Charge and Packing at the Interface Between a Minibinder and a CAAX Amino Protease

The surface considered here sets a mixed chemical problem: a greasy, partly aromatic patch lies beside a strongly basic one, with a few acidic residues among them. A binder has to bury nonpolar side chains and place charges accurately within one small footprint. The target is a CAAX amino protease from Gammaproteobacteria, possibly a single domain of it.

Target sequence: MTNQLDSLIAGLSPQRLGPYLAYSQGDYRLAMAHYHWNLRLSEALYPLLHLNEVVFRNAMHRALSTEFDTENWFQGLWLHKREQRSIEKVIAELRKRDNEQPINPDQVVSELTFGFWCSLCDTRYEHKQILWPKLLRHSPLRQLPKRQRQRKELSRAVNRLRQLRNRVFHHEPIWHWKDLPRRHTDAIELLQWFNPEAARVLEHTDRFNEIYQQGPTALIQELYP

The binder is a 63-residue, three-helix minibinder.

Starting binder sequence: SKSDELFEVVKNGATDAEIHAKVREVLEEQAISKGTDPAIEDDFDYMLVVAKYLVKKYLEENQ

On the target, the nonpolar patch includes L8, L12, P19, A22, Y23, P173, W175 and W177; the basic residues are R162, R167, K178 and R183, and the acidic ones include D6, E172 and D179. In the starting model, helix 3 of the binder carries most of the interface. D42 and D45 pair with target K178, D43 pairs with target R167, and Y46, V49, V50, Y53 and L54 line the nonpolar patch. In the loop before this helix, D37 pairs with target R183 and A39 lies against target W177. All structures and binding outcomes described here come from computation; none has been measured. Each candidate is compared with the template, the best design so far.

The first candidate combines D to T at position 43 with L to R at position 54, both on helix 3. D43 forms a salt bridge with target R167 and hydrogen bonds with H176 and W177; L54 packs against target A22. Here is the takeaway for this pair: binding is predicted to deteriorate sharply, and the template stays. The model finds no reliable placement, so no new contacts can be read. A likely factor is that neutral threonine cannot pair with R167, though the arginine may contribute too.

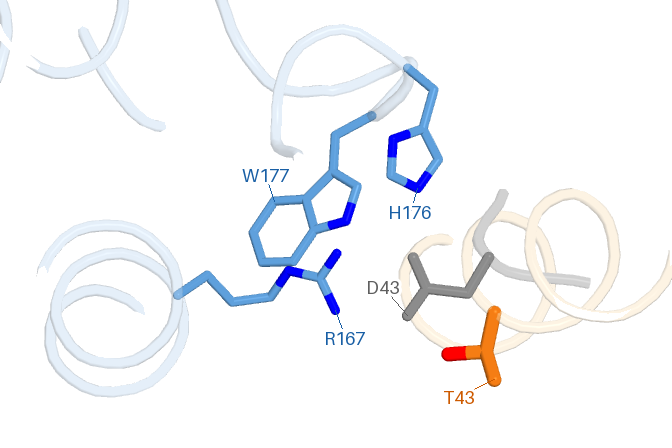
Close-up of D to T at position 43, old side chain gray and new one orange, with target residues R167, H176 and W177 in blue. The close-ups each come from a single predicted structure, whose polar contacts are dashed; the discussion ignores those that don't recur across predictions.

The next candidate carries E to D at position 28 on helix 2 and E to A at position 61 near the end of helix 3. Neither glutamate has a steady contact with the target. Relative to the template, this pair is predicted to bind better, and it becomes the new template. The new residues touch nothing either, but the pose shifts: D37 now pairs with target R162 and hydrogen-bonds to N166, and I40 packs against W177, while A39 loses W177, Y46 loses P173 and V50 loses P19. The contacts do not explain how these two replacements cause the shift.

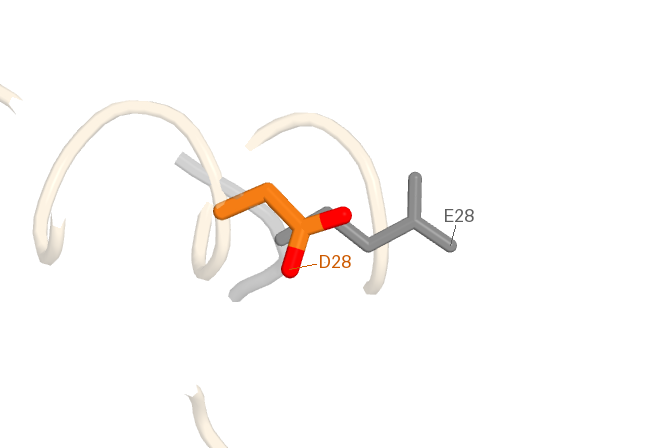
Close-up of E to D at position 28, with no target residue close enough to be drawn.

Two acidic positions change next: D to R at position 37 and D to E at position 42. D37 has the R162 and N166 contacts just described and also packs on Q163. D42, at the start of helix 3, packs against H176, W177 and K178, forms a salt bridge with K178 and hydrogen-bonds to its backbone, despite the like charge of nearby D179. Computed for this pair: much weaker binding to the target, so the template is kept. No dependable pose emerges. Arginine at position 37 would probably repel target R162, but the share due to position 42 is unresolved.

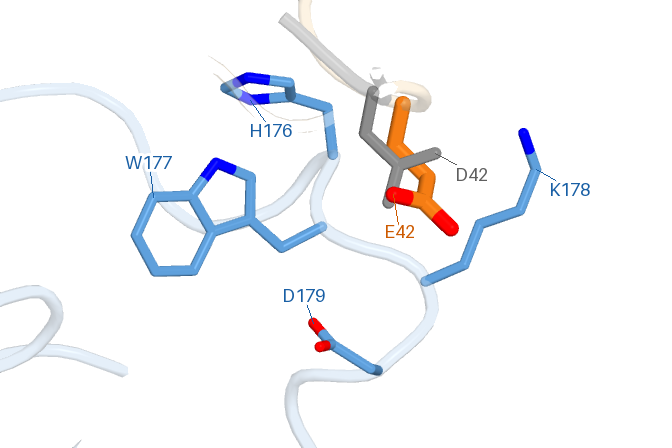
Close-up of D to E at position 42, laid onto the earlier design's pose, with target residues H176, W177, K178 and D179.

A fourfold candidate follows: A to G at position 14, T to K at position 36, V to P at position 49 and L to A at position 54. A14 and T36 lack steady target contacts, V49 packs against target Y23, and L54 only grazes A22. The effect on target engagement is a predicted improvement relative to the template, and all four replacements are carried forward. K36 gains a salt bridge with target E172, P49 keeps Y23, A54 lightly meets L8 and I9, and Y46 regains P173. The new pairing of opposite charges may help, but the four effects cannot be separated.

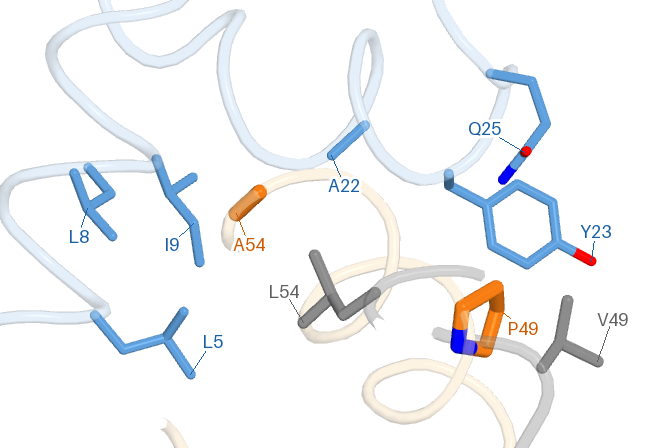
Close-up of V to P at position 49 and L to A at position 54, with target residues L5, L8, I9, A22, Y23 and Q25.

Another fourfold candidate has D to N at positions 4 and 42, Y to V at position 46 and V to M at position 50. D4 makes only slight contact with target Q4, and D42 holds its K178 contacts. Y46 packs against Y23, P173, W175 and H176, and V50 against I9, A22 and Y23. For this mutant, target binding is predicted to be greatly diminished; the template stands. The interface is not confidently modelled. Asparagine at position 42 lacks the charge that pairs with K178, and valine at position 46 lacks an aromatic ring; either could matter.

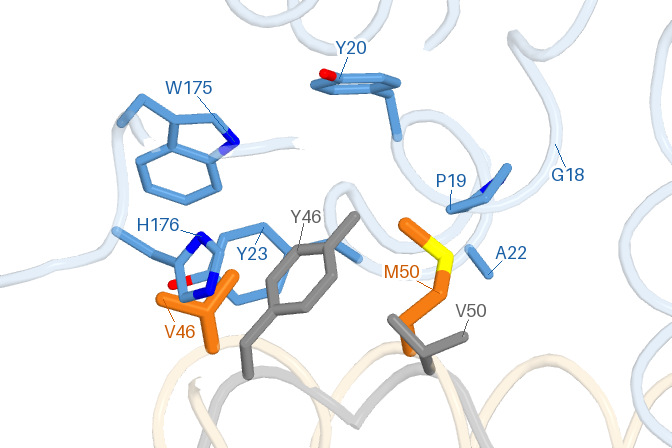
Close-up of Y to V at position 46 and V to M at position 50, laid onto the earlier design's pose, with target residues G18, P19, Y20, A22, Y23, W175 and H176.

Positions 42 and 43 then both change from D to E. The two aspartates make the salt bridges to K178 and R167 and the hydrogen bonds around H176 and W177. In this binder, the double replacement is expected to reduce binding severely, so it is not adopted. Again no trustworthy pose results. Glutamate keeps the negative charge, so charge alone does not seem to be enough; its extra length may fit poorly here.

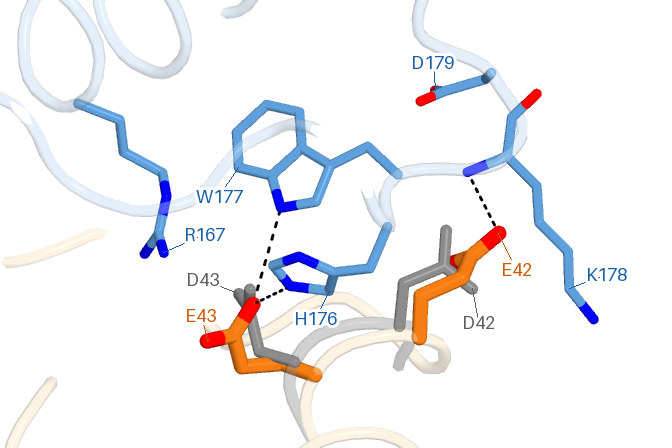
Close-up of D to E at positions 42 and 43, with target residues R167, H176, W177, K178 and D179.

Farther along helix 3, A becomes E at position 51 and Y becomes L at position 53. A51 brushes target L5, while Y53 packs against L12, A22, Q25 and G26. The takeaway for this pair is that binding is predicted to deteriorate strongly, and the template remains. The new contacts cannot be assigned. A charged glutamate beside nonpolar L5 is a plausible liability, as is the loss of tyrosine's ring.

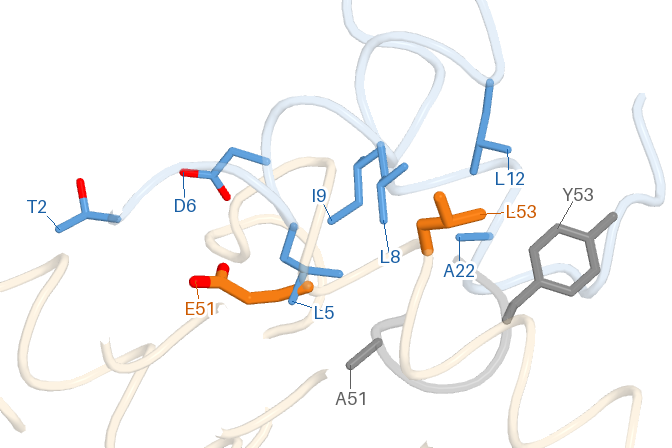
Close-up of A to E at position 51 and Y to L at position 53, laid onto the earlier design's pose, with target residues T2, L5, D6, L8, I9, L12 and A22.

The next candidate pairs S to A at position 1 with D to S at position 43. S1 has no steady target contact; D43 has its salt bridge with R167 and its hydrogen bonds with H176 and W177. Relative to the template, this candidate is predicted to bind far worse, and it is set aside. The model is not confident of any pose. Because S1 has no steady contact, the loss probably stems mainly from position 43, where serine is polar but carries no charge for R167.

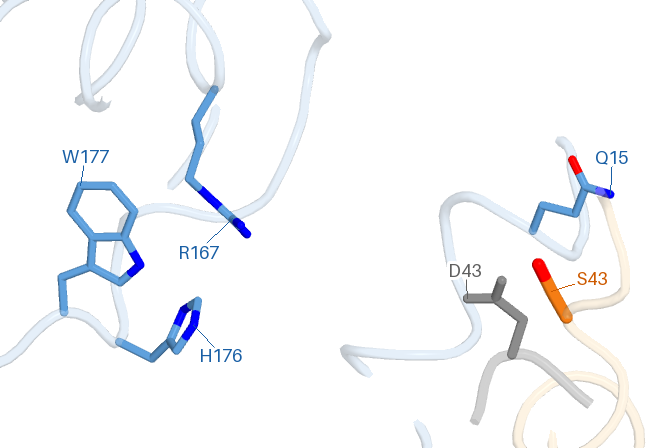
Close-up of D to S at position 43, with target residues Q15, R167, H176 and W177.

Four replacements come together next: S to L at position 3, Q to F at position 30, P to E at position 49 and Y to F at position 58. S3 hydrogen-bonds to the backbone of target L5, Q30 hydrogen-bonds to D6, P49 packs against Y23, and Y58 packs against L8. Computed for this set: far weaker binding to the target, leaving the template in place. No firm pose is available. Leucine and phenylalanine cannot replace the side-chain hydrogen bonds of S3 and Q30, which may be part of the cause.

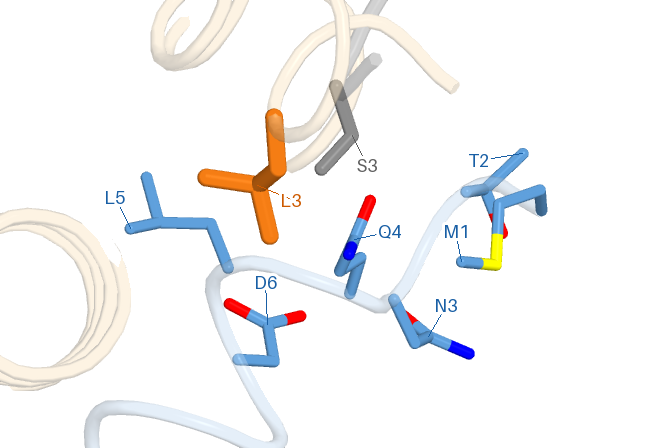
Close-up of S to L at position 3, laid onto the earlier design's pose, with target residues M1, T2, N3, Q4, L5 and D6.

An exchange on helix 3 follows: F to Y at position 44 and Y to F at position 46. F44 has no steady target contact, while Y46 packs against Y23, P173, W175 and H176. The effect on target engagement is predicted to be an improvement over the template, and both replacements are kept. Y44 still touches nothing steadily; F46 keeps every earlier contact and adds P19. Phenylalanine retains the ring without the polar hydroxyl, which probably suits this largely nonpolar pocket.

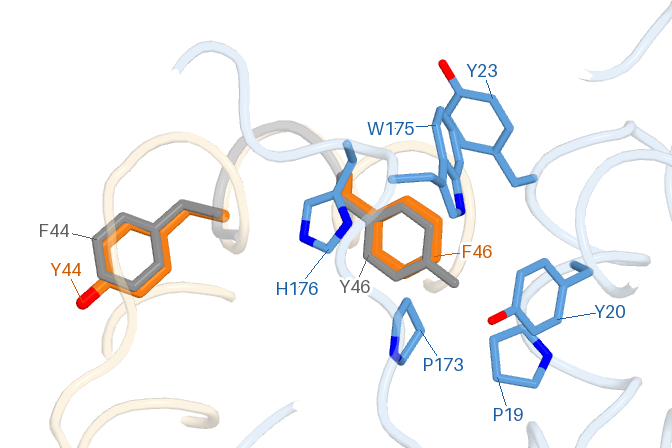
Close-up of Y to F at position 46 and F to Y at position 44, with target residues P19, Y20, Y23, P173, W175 and H176.

The following candidate has D to L at position 42, F to M at position 46, P to V at position 49 and Y to F at position 53. These residues cover K178 and its neighbors, the P19 to W175 pocket, Y23, and the L12 to G26 stretch, respectively. For this mutant, target binding is predicted to be heavily diminished, so the template is unchanged. No pose can be relied on. Leucine at position 42 removes the charge that pairs with K178, a probable contributor among four.

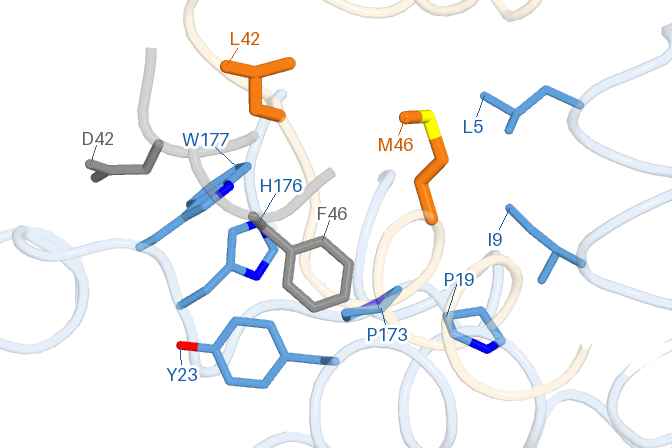
Close-up of F to M at position 46 and D to L at position 42, laid onto the earlier design's pose, with target residues L5, I9, P19, Y23, P173, H176 and W177.

On helix 1, S becomes L at position 3 and V becomes L at position 9. S3 now hydrogen-bonds to the backbone of target Q4; V9 has no steady target contact. In this binder, the pair is predicted to reduce binding greatly, and it is dropped. The model gives no confident placement. Leucine's inability to make the serine's hydrogen bond is a possible reason, though that seems a small loss for so large an effect.

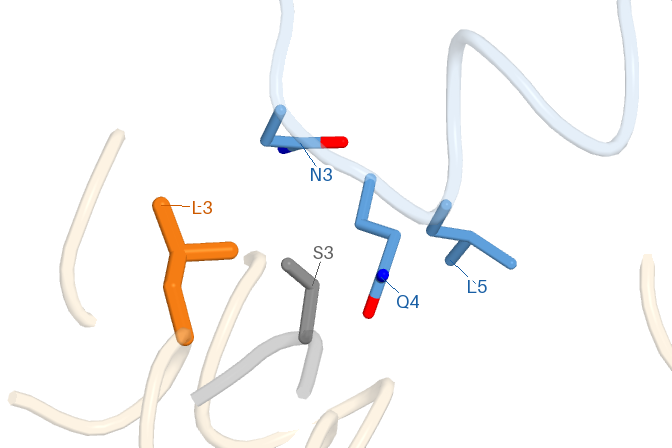
Close-up of S to L at position 3, laid onto the earlier design's pose, with target residues N3, Q4 and L5.

Next come F to L at position 46 and Y to H at position 58. F46 packs against P19, Y23, P173, W175 and H176, and Y58 against L8. The takeaway for this pair is that binding is predicted to deteriorate, plainly but less drastically than in the candidates without a pose; the template stays. L46 keeps Y23, W175 and H176 but loses both prolines, H58 has no steady contact, and the backbone of P49 gains a hydrogen bond to target Q25. Losing the aromatic ring at position 46 probably costs packing.

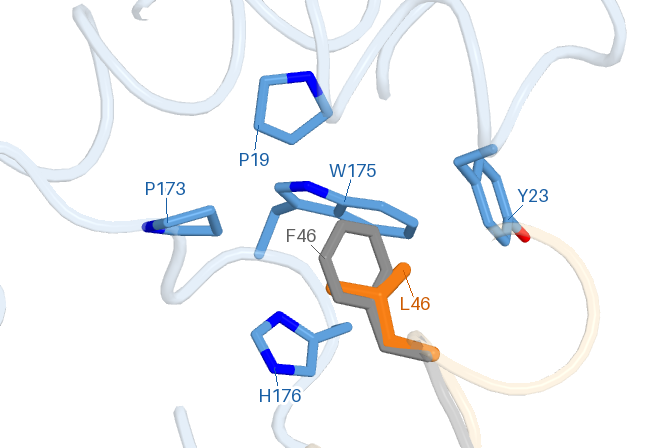
Close-up of F to L at position 46, with target residues P19, Y23, P173, W175 and H176.

Then F changes to H at position 7 on helix 1, and D to N at position 43. F7 packs against target L8, and D43 has its contacts with R167, H176 and W177. Relative to the template, this candidate is predicted to bind much worse, and it is not carried forward. Its pose is unresolved. Asparagine is close to aspartate in size but neutral, so the lost charge opposite R167 is a likely factor, with the more polar histidine possibly adding to it.

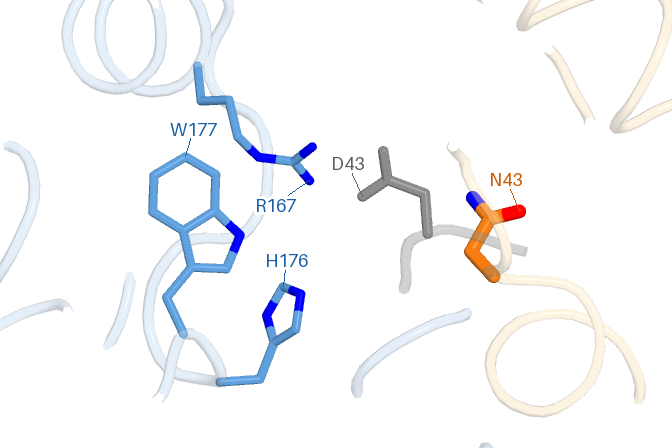
Close-up of D to N at position 43, with target residues R167, H176 and W177.

The next candidate joins K to G at position 36 with D to K at position 42. K36 forms the salt bridge with target E172, and D42 the one with K178. Computed for this pair: much weaker binding to the target, and the template holds. No reliable contacts can be read. Lysine at position 42 would probably repel K178, while glycine has no side chain to pair with E172.

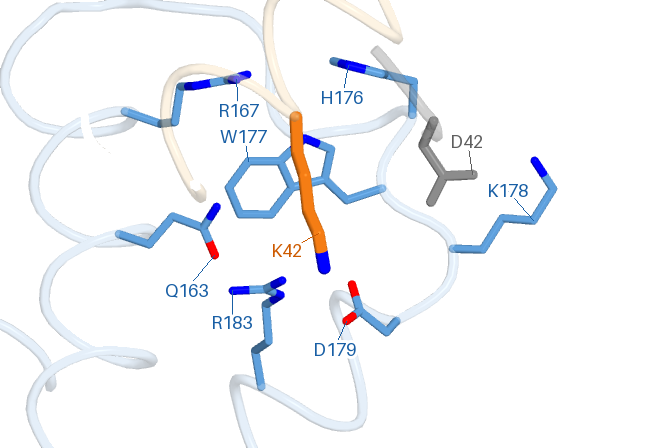
Close-up of D to K at position 42, laid onto the earlier design's pose, with target residues Q163, R167, H176, W177, K178, D179 and R183.

The best design overall is therefore the template that gained Y44 and F46, built on the two earlier sets of accepted replacements. It is predicted to bind far better than the starting design, with a confidently modelled interface.

Final binder sequence: SKSDELFEVVKNGGTDAEIHAKVREVLDEQAISKGKDPAIEDDYDFMLPVAKYAVKKYLEANQ

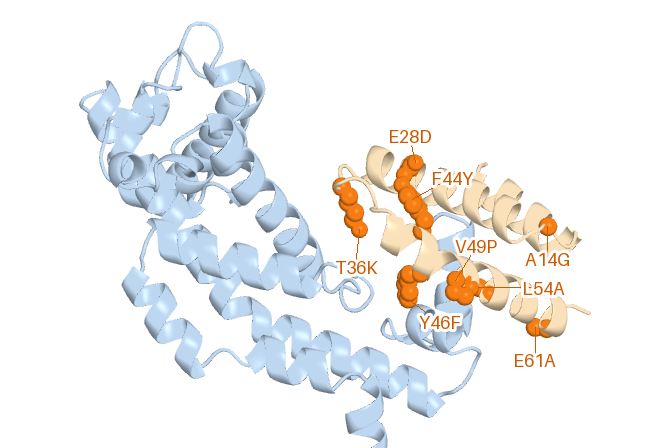
The whole final complex, with the target in pale blue, the binder in pale orange, and side chains that differ from the start as orange spheres.

The predictions favor a binder that meets this target's basic patch with aspartates. Position 43 is the clearest case: threonine, serine, asparagine and glutamate all accompany large predicted losses, each beside another replacement, which suggests a need for both negative charge and short length opposite R167. Position 42, facing K178, shows the same trend with glutamate, asparagine, leucine and lysine, again never tested alone. An acid at position 37 suits R162, and a lysine at position 36 suits E172, also without isolated tests. Position 46 favors an aromatic side chain, with phenylalanine in the best design and valine, methionine and leucine all in weaker candidates. Tyrosine at positions 53 and 58, proline at 49, serine at 3 and glutamine at 30 are best left alone, though their individual effects remain unknown. The main things to avoid are positive charge near R162 or K178, and neutral substitutes for the aspartates that face R167 and K178.